Researcher: The target is a DUF6221 family protein from Streptomyces, or possibly one domain of it: MNDLVQFLRDQLDEEQRVAEAAPRGPWAVTDAGSIVDADGGRVVSSVGGALDGRVSRWPEGPVVAHVLAHDPARVLREIDAKRKLLDEFEQADRYSRTTWGQSNADQSRARTLGKVLRLLALPYADRPGYREEWRP

The starting nanobody, numbered sequentially along the chain, is: QVQLQESGGGLVQAGGSLRLSCAASGSDISNYIMGWYRQAPGKEREQVAGIFNSRHISYADSVKGRFTISRDNDTVYLQMNSLKPEDTAVYYCAAIDLKRPSDESDLEYWGQGTQVTVSS

This is the structural model for those sequences.
């Protein structure tokens, strides 16, 4: 379990570095269709054109919706929630290893949170250092 | 450095109640398990009750249902109800660092102890 915790922290650290290096969220779309950062700086310029009387604009609406839903501000909030879950597991695990934490309830809590961490690791199963023994 | 001071011991009749207090000073104890141990004459020291937070509370089988441990910032309490002569002991407060990632054993701090005597 210590190796799984460390693996997850390493993945969250990398994701955090990427999110912090990106233009600061929240991102928004302008009337012209561009995506801008929290300071109004451009993240993605819109491109439009006409062909046979049809007007097209890139990026298209579904793409814009997906990009805005996963901006750096959102990603950082997700990382924070995952770090709190890792902290909950470590408290339960360390307590369960002390002479105080030997009850069935204490042992069950640590095991259950350990299973939650294995689920949390599934999005990273393609990353170097993932161990197949962690798969739920 | 953590310093622990117990209080609230004394003499009580069987069936009575006492409330022990353990005041901590010197350092933040938010990451410590706070525990009560006791040692009766001629016996080994034993765990009585421990608390880290509301999800991590432990009791010895011999005191379950009669004793309640609780925590308020730097003070830990042990409410002892339905006391029996076999509860007679010196009660010690201890603090154990839960978050220390050391290759050393958990660091323990101990109080001086407070006598609890339950007469029949």
């Amino acid at each position: 379990m210590n190796d799984l915790v460390q693996f997850l922290r390493d993945q969250l650290d990398e994701e955090q570095r990427v999110a912090e290096a990106a233009p600061r969220g929240p991102w928004a779309v302008t009337d012209a269709g561009s995506i801008v950062d929290a300071d109004g700086g451009r993240v993605v310029s819109s491109v439009g054109g006409a062909l046979d009387g049809r007007v097209s604009r890139w990026p298209e609406g579904p793409v814009v919706a997906h990009v805005l839903a996963h901006d750096p501000a959102r990603v950082l909030r997700e990382i924070d929630a995952k770090r709190k879950l890792l902290d909950e597991f470590e408290q339960a695990d360390r307590y369960s290893r002390t002479t105080w934490g030997q009850s069935n309830a204490d042992q069950s809590r640590a095991r259950t949170l350990g299973k939650v961490l294995r689920l949390l690791a599934l999005p990273y199963a393609d990353r170097p250092g993932y161990r197949e023994e962690w798969r739920p | 450095q953590v310093q622990l001071q117990e209080s609230g011991g004394g003499l009580v009749q069987a069936g009575g109640s006492l409330r022990l207090s353990c005041a901590a000073s010197g350092s933040d104890i938010s990451n410590y398990i706070m525990g009560w141990y006791r040692q009766a004459p001629g016996k080994e020291r034993e765990q009585v009750a421990g608390i880290f937070n509301s999800r991590h509370i432990s009791y010895a089988d011999s005191v379950k249902g009669r004793f309640t441990i609780s925590r308020d910032n730097d003070t830990v309490y042990l409410q002892m109800n339905s006391l029996k002569p076999e509860d007679t002991a010196v009660y010690y407060c201890a603090a154990i660092d839960l978050k220390r990632p050391s290759d050393e054993s958990d660091l323990e701090y101990w109080g001086q102890g407070t006598q609890v005597t339950v007469s029949s």

Modeller: All structures and outcomes here are computational, decided by a structure prediction model and not an assay.

Researcher: In the first round, the binder's Gly50, in CDR2, lightly brushes target Tyr95 and Trp100. Is predicted binding tighter or looser after p.Gly50Asp?

Modeller: Looser, and the model cannot place the binder with confidence. Aspartate probably brings unwelcome bulk and charge beside two aromatic rings. The starting design stays the running best.

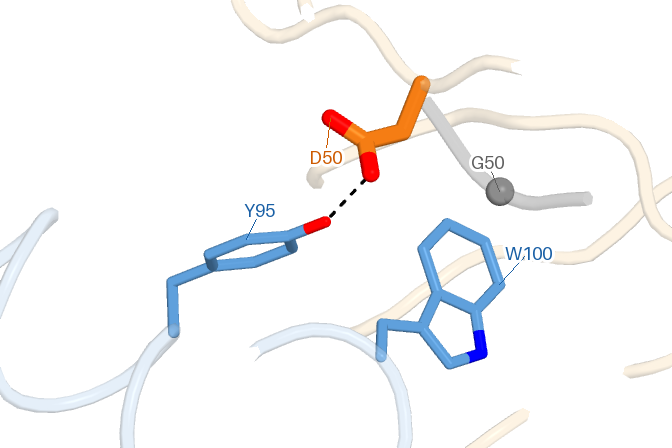
The p.Gly50Asp edit beside target Tyr95 and Trp100, with the old residue in gray, the new in orange and the target's residues in blue. Only one of the repeated predictions is pictured each time, with dashes for its possible hydrogen bonds; the text follows the consensus of the predictions, so the two can differ.

Researcher: Next is p.Ile33Thr/p.Gly50Pro. Besides that glycine, it replaces the binder's Ile33 in CDR1, which rests against target Tyr95, Thr98 and Trp100. Should it bind worse than the running best?

Modeller: Yes, it is predicted to, with no reliable placement. Threonine offers less nonpolar surface and proline constrains the backbone, so either could be responsible.

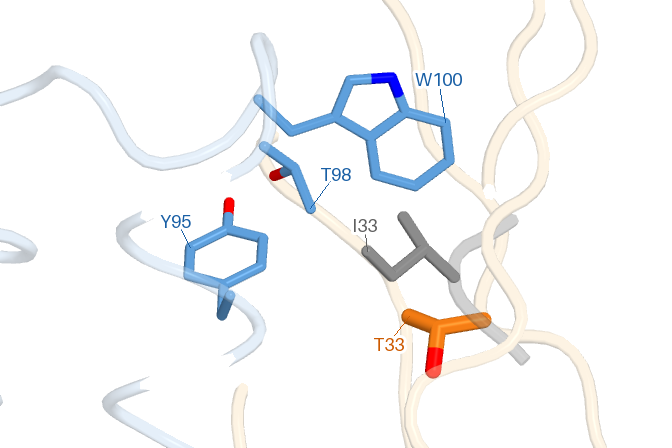
The p.Ile33Thr edit with target Tyr95, Thr98 and Trp100.

Researcher: p.Ile33Met/p.Gly50Phe/p.Arg100Trp changes those two positions plus the binder's CDR3 Arg100, which grazes target Arg94. Does it show enhanced affinity?

Modeller: No, predicted affinity is diminished and the binding arrangement is uncertain. Phenylalanine may crowd the space glycine leaves free, but the three edits cannot be separated.

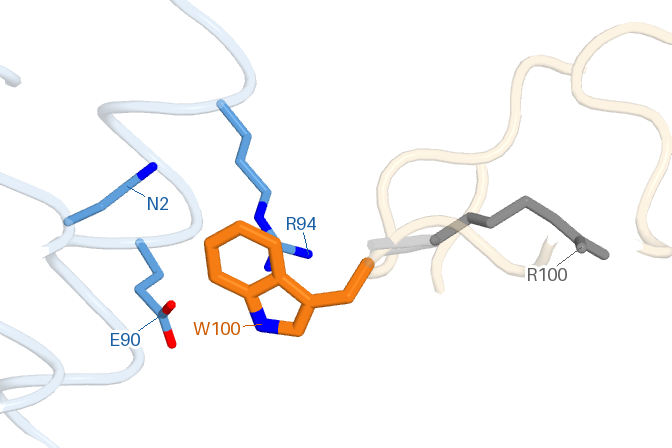
The p.Arg100Trp edit, laid onto the earlier pose, with target Asn2, Glu90 and Arg94.

Researcher: Should I expect p.Ile33Glu alone, at the binder's contact with target Tyr95, Thr98 and Trp100, to boost binding?

Modeller: No, expect a decline. No dependable complex emerges. This round isolates position 33 and suggests that a carboxylate is a poor substitute for hydrocarbon against that largely aromatic patch.

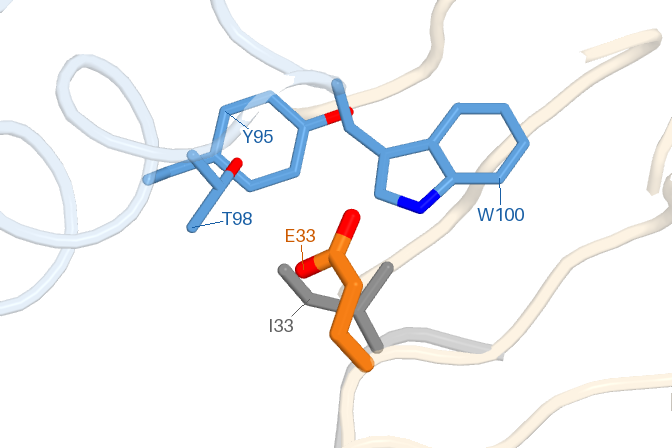
The p.Ile33Glu edit, laid onto the earlier pose, with target Tyr95, Thr98 and Trp100.

Researcher: The binder's Gly35 in CDR1 and Ile96 in CDR3 skim target Trp100, while Asn53 in CDR2 skims target Gln91. Is p.Gly35Arg/p.Asn53Gly/p.Ile96Leu an upgrade?

Modeller: No, a predicted downgrade, again without a trustworthy placement. A long, charged arginine may not fit beside the tryptophan, though the other edits could contribute.

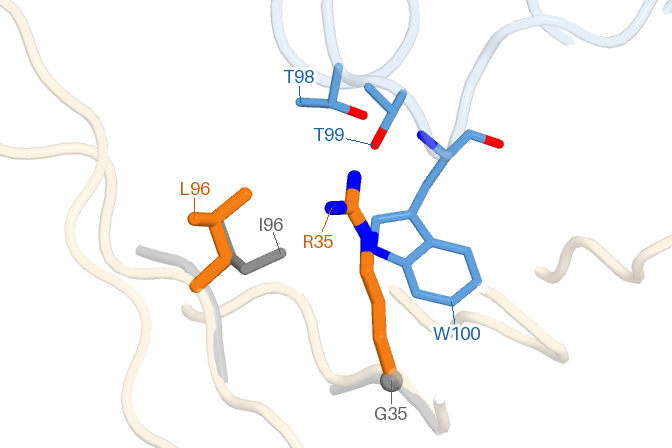
The p.Gly35Arg/p.Ile96Leu edits, laid onto the earlier pose, with target Thr98, Thr99 and Trp100.

Researcher: The binder's CDR2 Arg55 forms a salt bridge with target Glu88 and a backbone hydrogen bond to target Arg109. Its CDR3 Asp106 just reaches target Thr98. Is p.Arg55Asp/p.Asp106Gln a better binder than the running best?

Modeller: Yes, it is predicted to be, and becomes the running best. Asp55 keeps the backbone bond, Gln106 still only grazes Thr98, and the binder's His56 gains a hydrogen bond to Arg109. Removing a positive charge near Arg109 may help. Yet the salt bridge gives way to like charges close together, so the contacts explain the gain only partly, and neither edit can take sole credit.

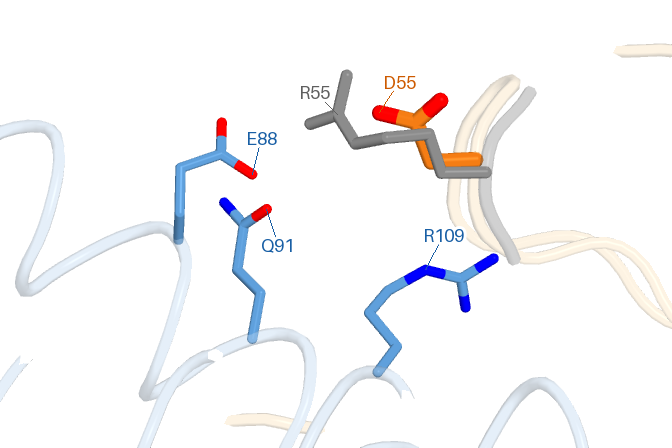
The p.Arg55Asp edit with target Glu88, Gln91 and Arg109.

Researcher: The binder's CDR3 Lys99 now makes only faint contact with target Arg94. Tighter or looser after p.Lys99Leu?

Modeller: Much looser in the prediction, with no convincing docking. So faint a contact does not explain that. Perhaps the loop needs a long, polar side chain here.

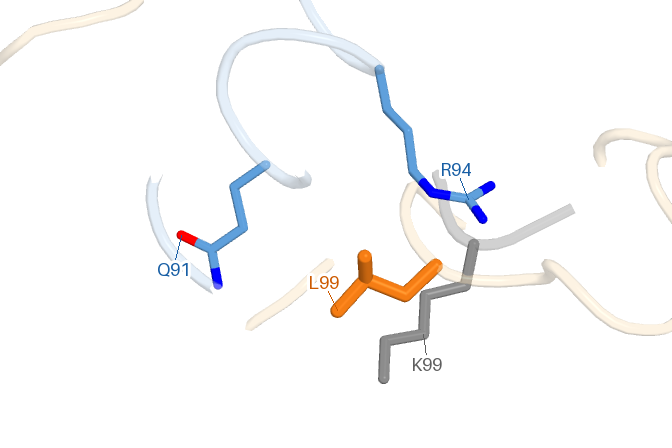
The p.Lys99Leu edit with target Gln91 and Arg94.

Researcher: The binder's CDR2 His56 lies against target Ala92, Tyr95 and Arg109, hydrogen bonding to the last. Should p.His56Tyr bind worse than the running best?

Modeller: No, it is expected to bind better and is carried forward. Tyrosine keeps those contacts, reaches target Gln91 and adds a hydrogen bond to the backbone of Ala92. Its larger ring and hydroxyl probably fit this helical surface more fully.

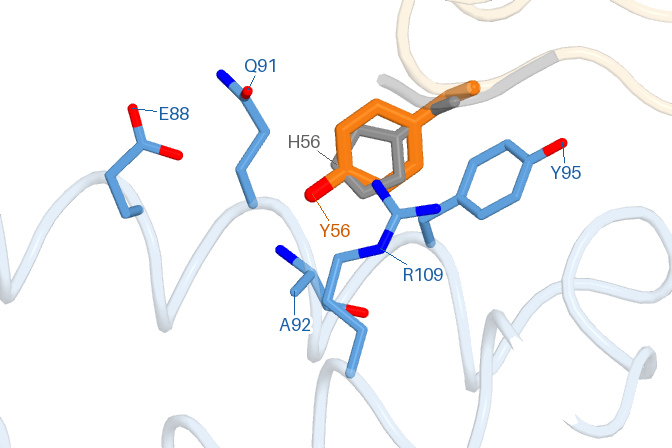
The p.His56Tyr edit with target Glu88, Gln91, Ala92, Tyr95 and Arg109.

Researcher: The binder's CDR3 Glu104 has no consistent contact with the target. Does p.Glu104Asn enhance affinity?

Modeller: No, predicted affinity is comparable. Asparagine finds no lasting partner either, which is presumably why losing the charge matters little. The edit is not kept.

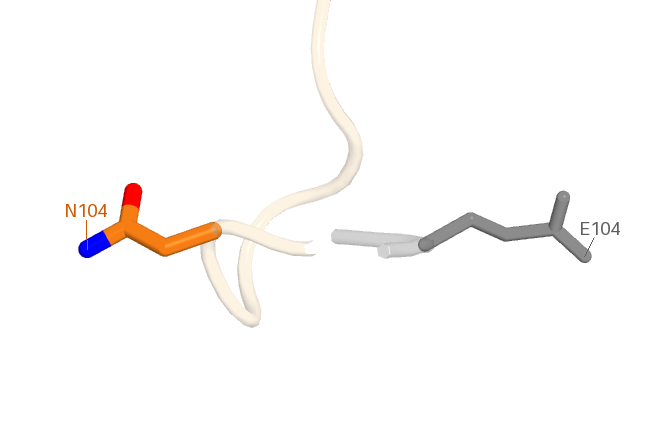
The p.Glu104Asn edit, with the old binder laid onto the new pose and no target residue close enough to draw.

Researcher: The binder's CDR2 Phe52 leans on target Gln91, and Ile96 brushes target Trp100. Should I expect a boost from p.Phe52Trp/p.Ile96Glu?

Modeller: No, expect no real change. Trp52 adds contact with target Tyr95 and Glu96 grazes target Thr98, Thr99 and Trp100, but the binder's framework Tyr37 loses its hydrogen bond to Trp100. Gains and losses may cancel, and the running best stands.

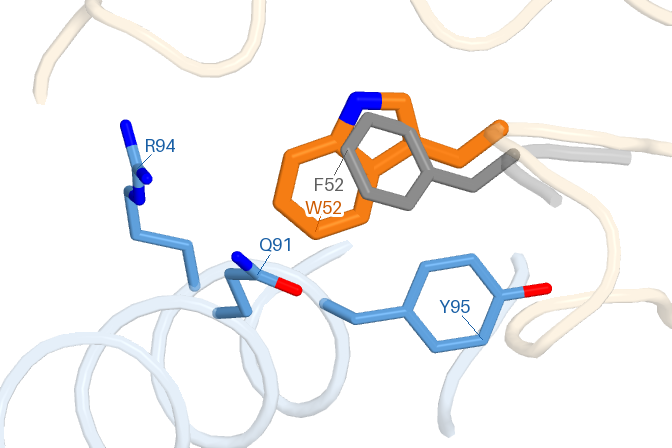
The p.Phe52Trp edit with target Gln91, Arg94 and Tyr95.

Researcher: Is p.Tyr56Asp/p.Arg100Val an upgrade? The binder's Tyr56 covers target Gln91, Ala92, Tyr95 and Arg109, while its Arg100 grazes target Arg94.

Modeller: No, a large predicted downgrade, and the model settles on no credible complex. Aspartate is probably too short to replace the ring's packing, although the valine may share the blame.

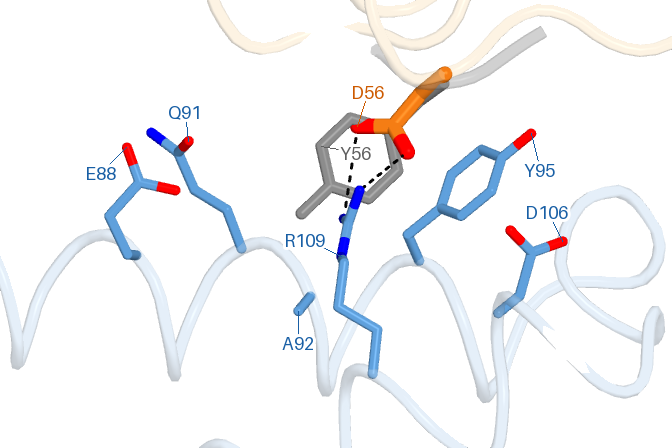
The p.Tyr56Asp edit with target Glu88, Gln91, Ala92, Tyr95, Asp106 and Arg109.

Researcher: The binder's CDR2 Ser58 nestles against target Trp100, hydrogen bonding to its backbone and to target Tyr95. Ile33 contacts both residues too, and binder Arg100 skims target Arg94. Is p.Ile33Tyr/p.Ser58Ala/p.Arg100Tyr the better binder?

Modeller: No, it is predicted to be far poorer, with its position unresolved. Alanine lacks serine's hydroxyl and Tyr33 may crowd the aromatic patch, but no single cause can be identified.

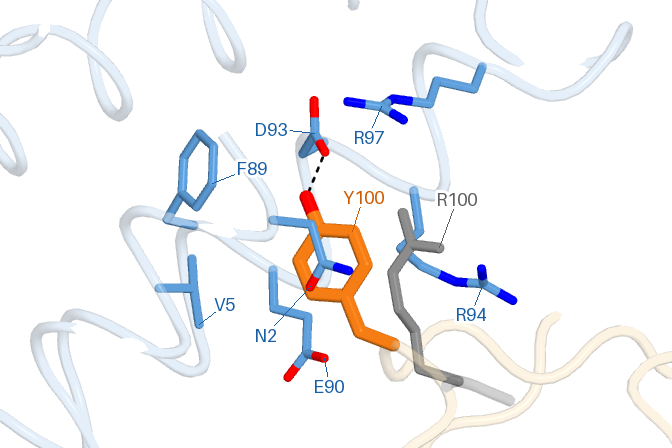
The p.Arg100Tyr edit with target Asn2, Val5, Phe89, Glu90, Asp93, Arg94 and Arg97.

Researcher: p.Gly50Leu/p.Asn53Thr/p.Ser58Phe replaces that serine and the binder residues brushing target Trp100 and Gln91. Tighter or looser?

Modeller: Far looser by prediction, with no reliable arrangement. Two bulkier side chains near Trp100 plausibly obstruct it, though the threonine cannot be cleared.

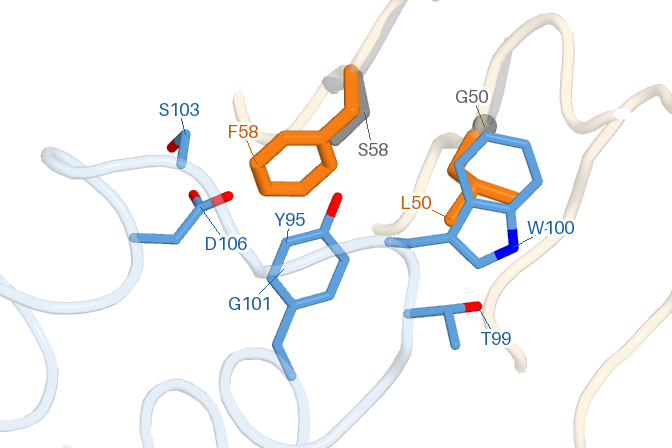
The p.Gly50Leu/p.Ser58Phe edits, laid onto the earlier pose, with target Tyr95, Thr99, Trp100, Gly101, Ser103 and Asp106.

Researcher: The binder's Asp55, through its backbone, and Tyr56 both hydrogen bond to target Arg109. Should p.Asp55Ser/p.Tyr56Arg bind worse than the running best?

Modeller: Yes, much worse in the model. Ser55 hardly reaches Arg109. Arg56 keeps only the packing against target Tyr95 and puts positive charge near Arg109, while the binder's Ser58 loses both hydrogen bonds. Repulsion and lost packing are likely contributors.

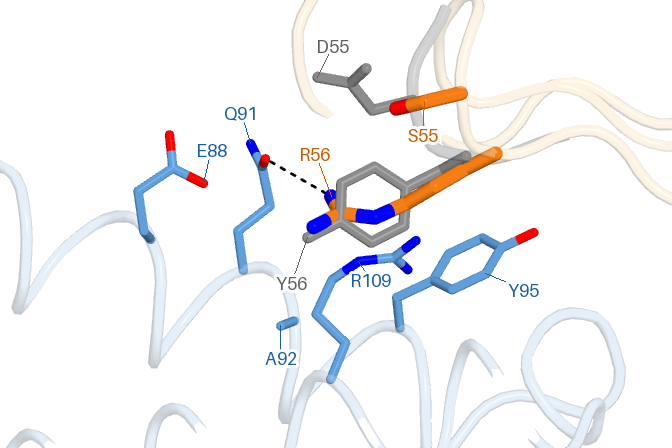
The p.Asp55Ser/p.Tyr56Arg edits with target Glu88, Gln91, Ala92, Tyr95 and Arg109.

Researcher: Does p.Phe52Ile/p.Tyr56Phe/p.Ser58Asp enhance affinity? Binder Phe52 meets target Gln91, Tyr56 bonds to target Ala92 and Arg109, and Ser58 to target Tyr95 and Trp100.

Modeller: No, predicted affinity is greatly diminished. Ile52 contacts Tyr95 instead of Gln91. Phe56 keeps the packing but, lacking a hydroxyl, loses both hydrogen bonds. Asp58 still bonds to Tyr95 but sits near the target's negatively charged Asp106. The lost bonds and repulsion may both matter.

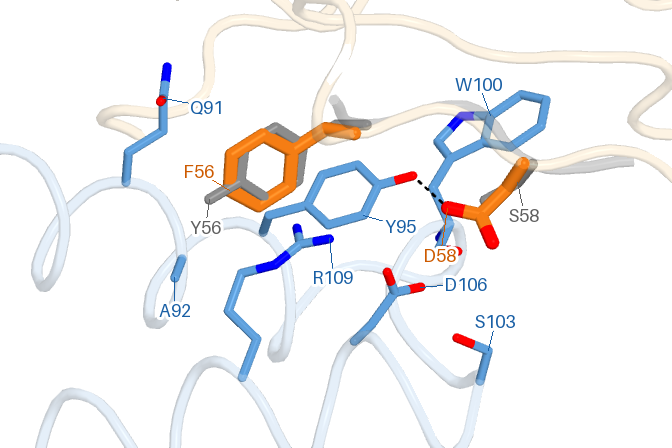
The p.Tyr56Phe/p.Ser58Asp edits with target Gln91, Ala92, Tyr95, Trp100, Ser103, Asp106 and Arg109.

Researcher: The binder's Phe52 rests on target Gln91, Lys99 grazes target Arg94, and Pro101 in CDR3 has no steady partner. Should I expect a boost from p.Phe52Leu/p.Lys99Arg/p.Pro101Val?

Modeller: Yes, a boost is predicted, making this the running best. Leu52 contacts both Gln91 and target Tyr95, Arg99 makes a backbone hydrogen bond to Arg94, and Val101 sits against target Thr98. Elsewhere in the binder, Leu98 reaches Gln91, Gln106 settles on Thr98, and Asp103 forms a salt bridge with target Arg97. Closer CDR3 engagement seems to outweigh the loss of Ser58's hydrogen bonds and of framework Gln47's packing on target Thr99. The credit belongs to the combination.

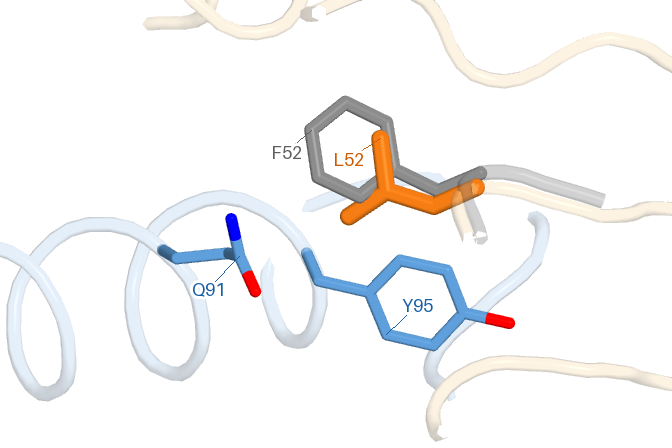
The p.Phe52Leu edit with target Gln91 and Tyr95.

Researcher: The binder's Ile96 lightly touches target Thr98 and Trp100. Is p.Ile96Val an upgrade?

Modeller: No, more of a predicted sidegrade. Valine keeps both light contacts, though the binder's Tyr37 loses its hydrogen bond to Trp100. This position seems to contribute little directly, and isoleucine stays.

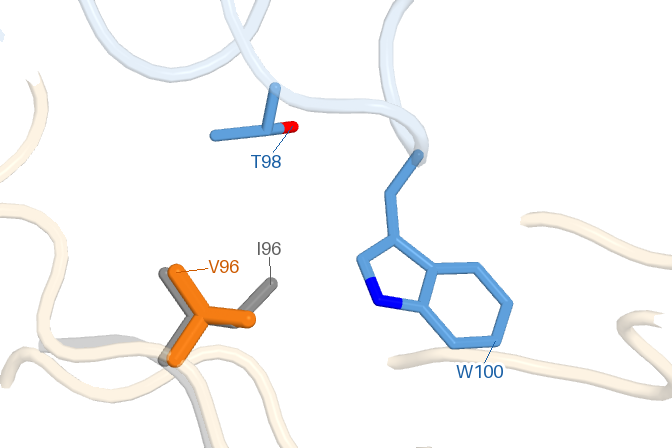
The p.Ile96Val edit with target Thr98 and Trp100.

Researcher: Which design is best overall?

Modeller: The one carrying p.Phe52Leu/p.Arg55Asp/p.His56Tyr/p.Lys99Arg/p.Pro101Val/p.Asp106Gln. It is predicted to bind far better than the start, with moderate confidence in its interface. Its sequence is: QVQLQESGGGLVQAGGSLRLSCAASGSDISNYIMGWYRQAPGKEREQVAGILNSDYISYADSVKGRFTISRDNDTVYLQMNSLKPEDTAVYYCAAIDLRRVSDESQLEYWGQGTQVTVSS

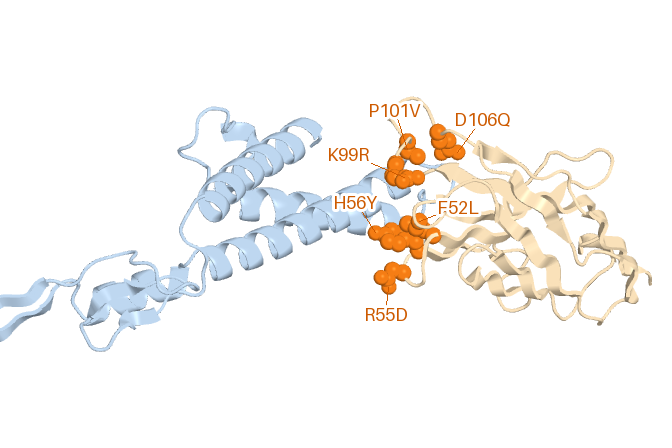
The final complex, with the target pale blue, the binder pale orange and side chains that differ from the start as orange spheres.

Researcher: What does this target want from a binder?

Modeller: The predictions favor nonpolar packing around target Tyr95 and Trp100, edged with polar contacts. On the binder, that means isoleucine at 33, leucines at 52 and 98, and apparently small residues at 35, 50 and 58. Tyrosine at 56, the one gain shown by a single edit, supplies a ring and a hydroxyl near target Arg109, which Asp55 also holds through a backbone bond.

The binder's Tyr37 hydrogen bonds to target Trp100, Gln47 and Gln106 to target Thr99, and Asn53 to target Gln91. In CDR3, the predictions favor a long basic residue at 99, with Val101 against target Thr98 and an acid at 103 facing target Arg97. Positions 96 and 104 look more tolerant.

They disfavor glutamate at 33, aspartate at 50 and leucine at 99. On the weaker evidence of combined edits, they also disfavor bulk near target Trp100, replacing Tyr56 with a charged residue, and an acid at 58 near target Asp106.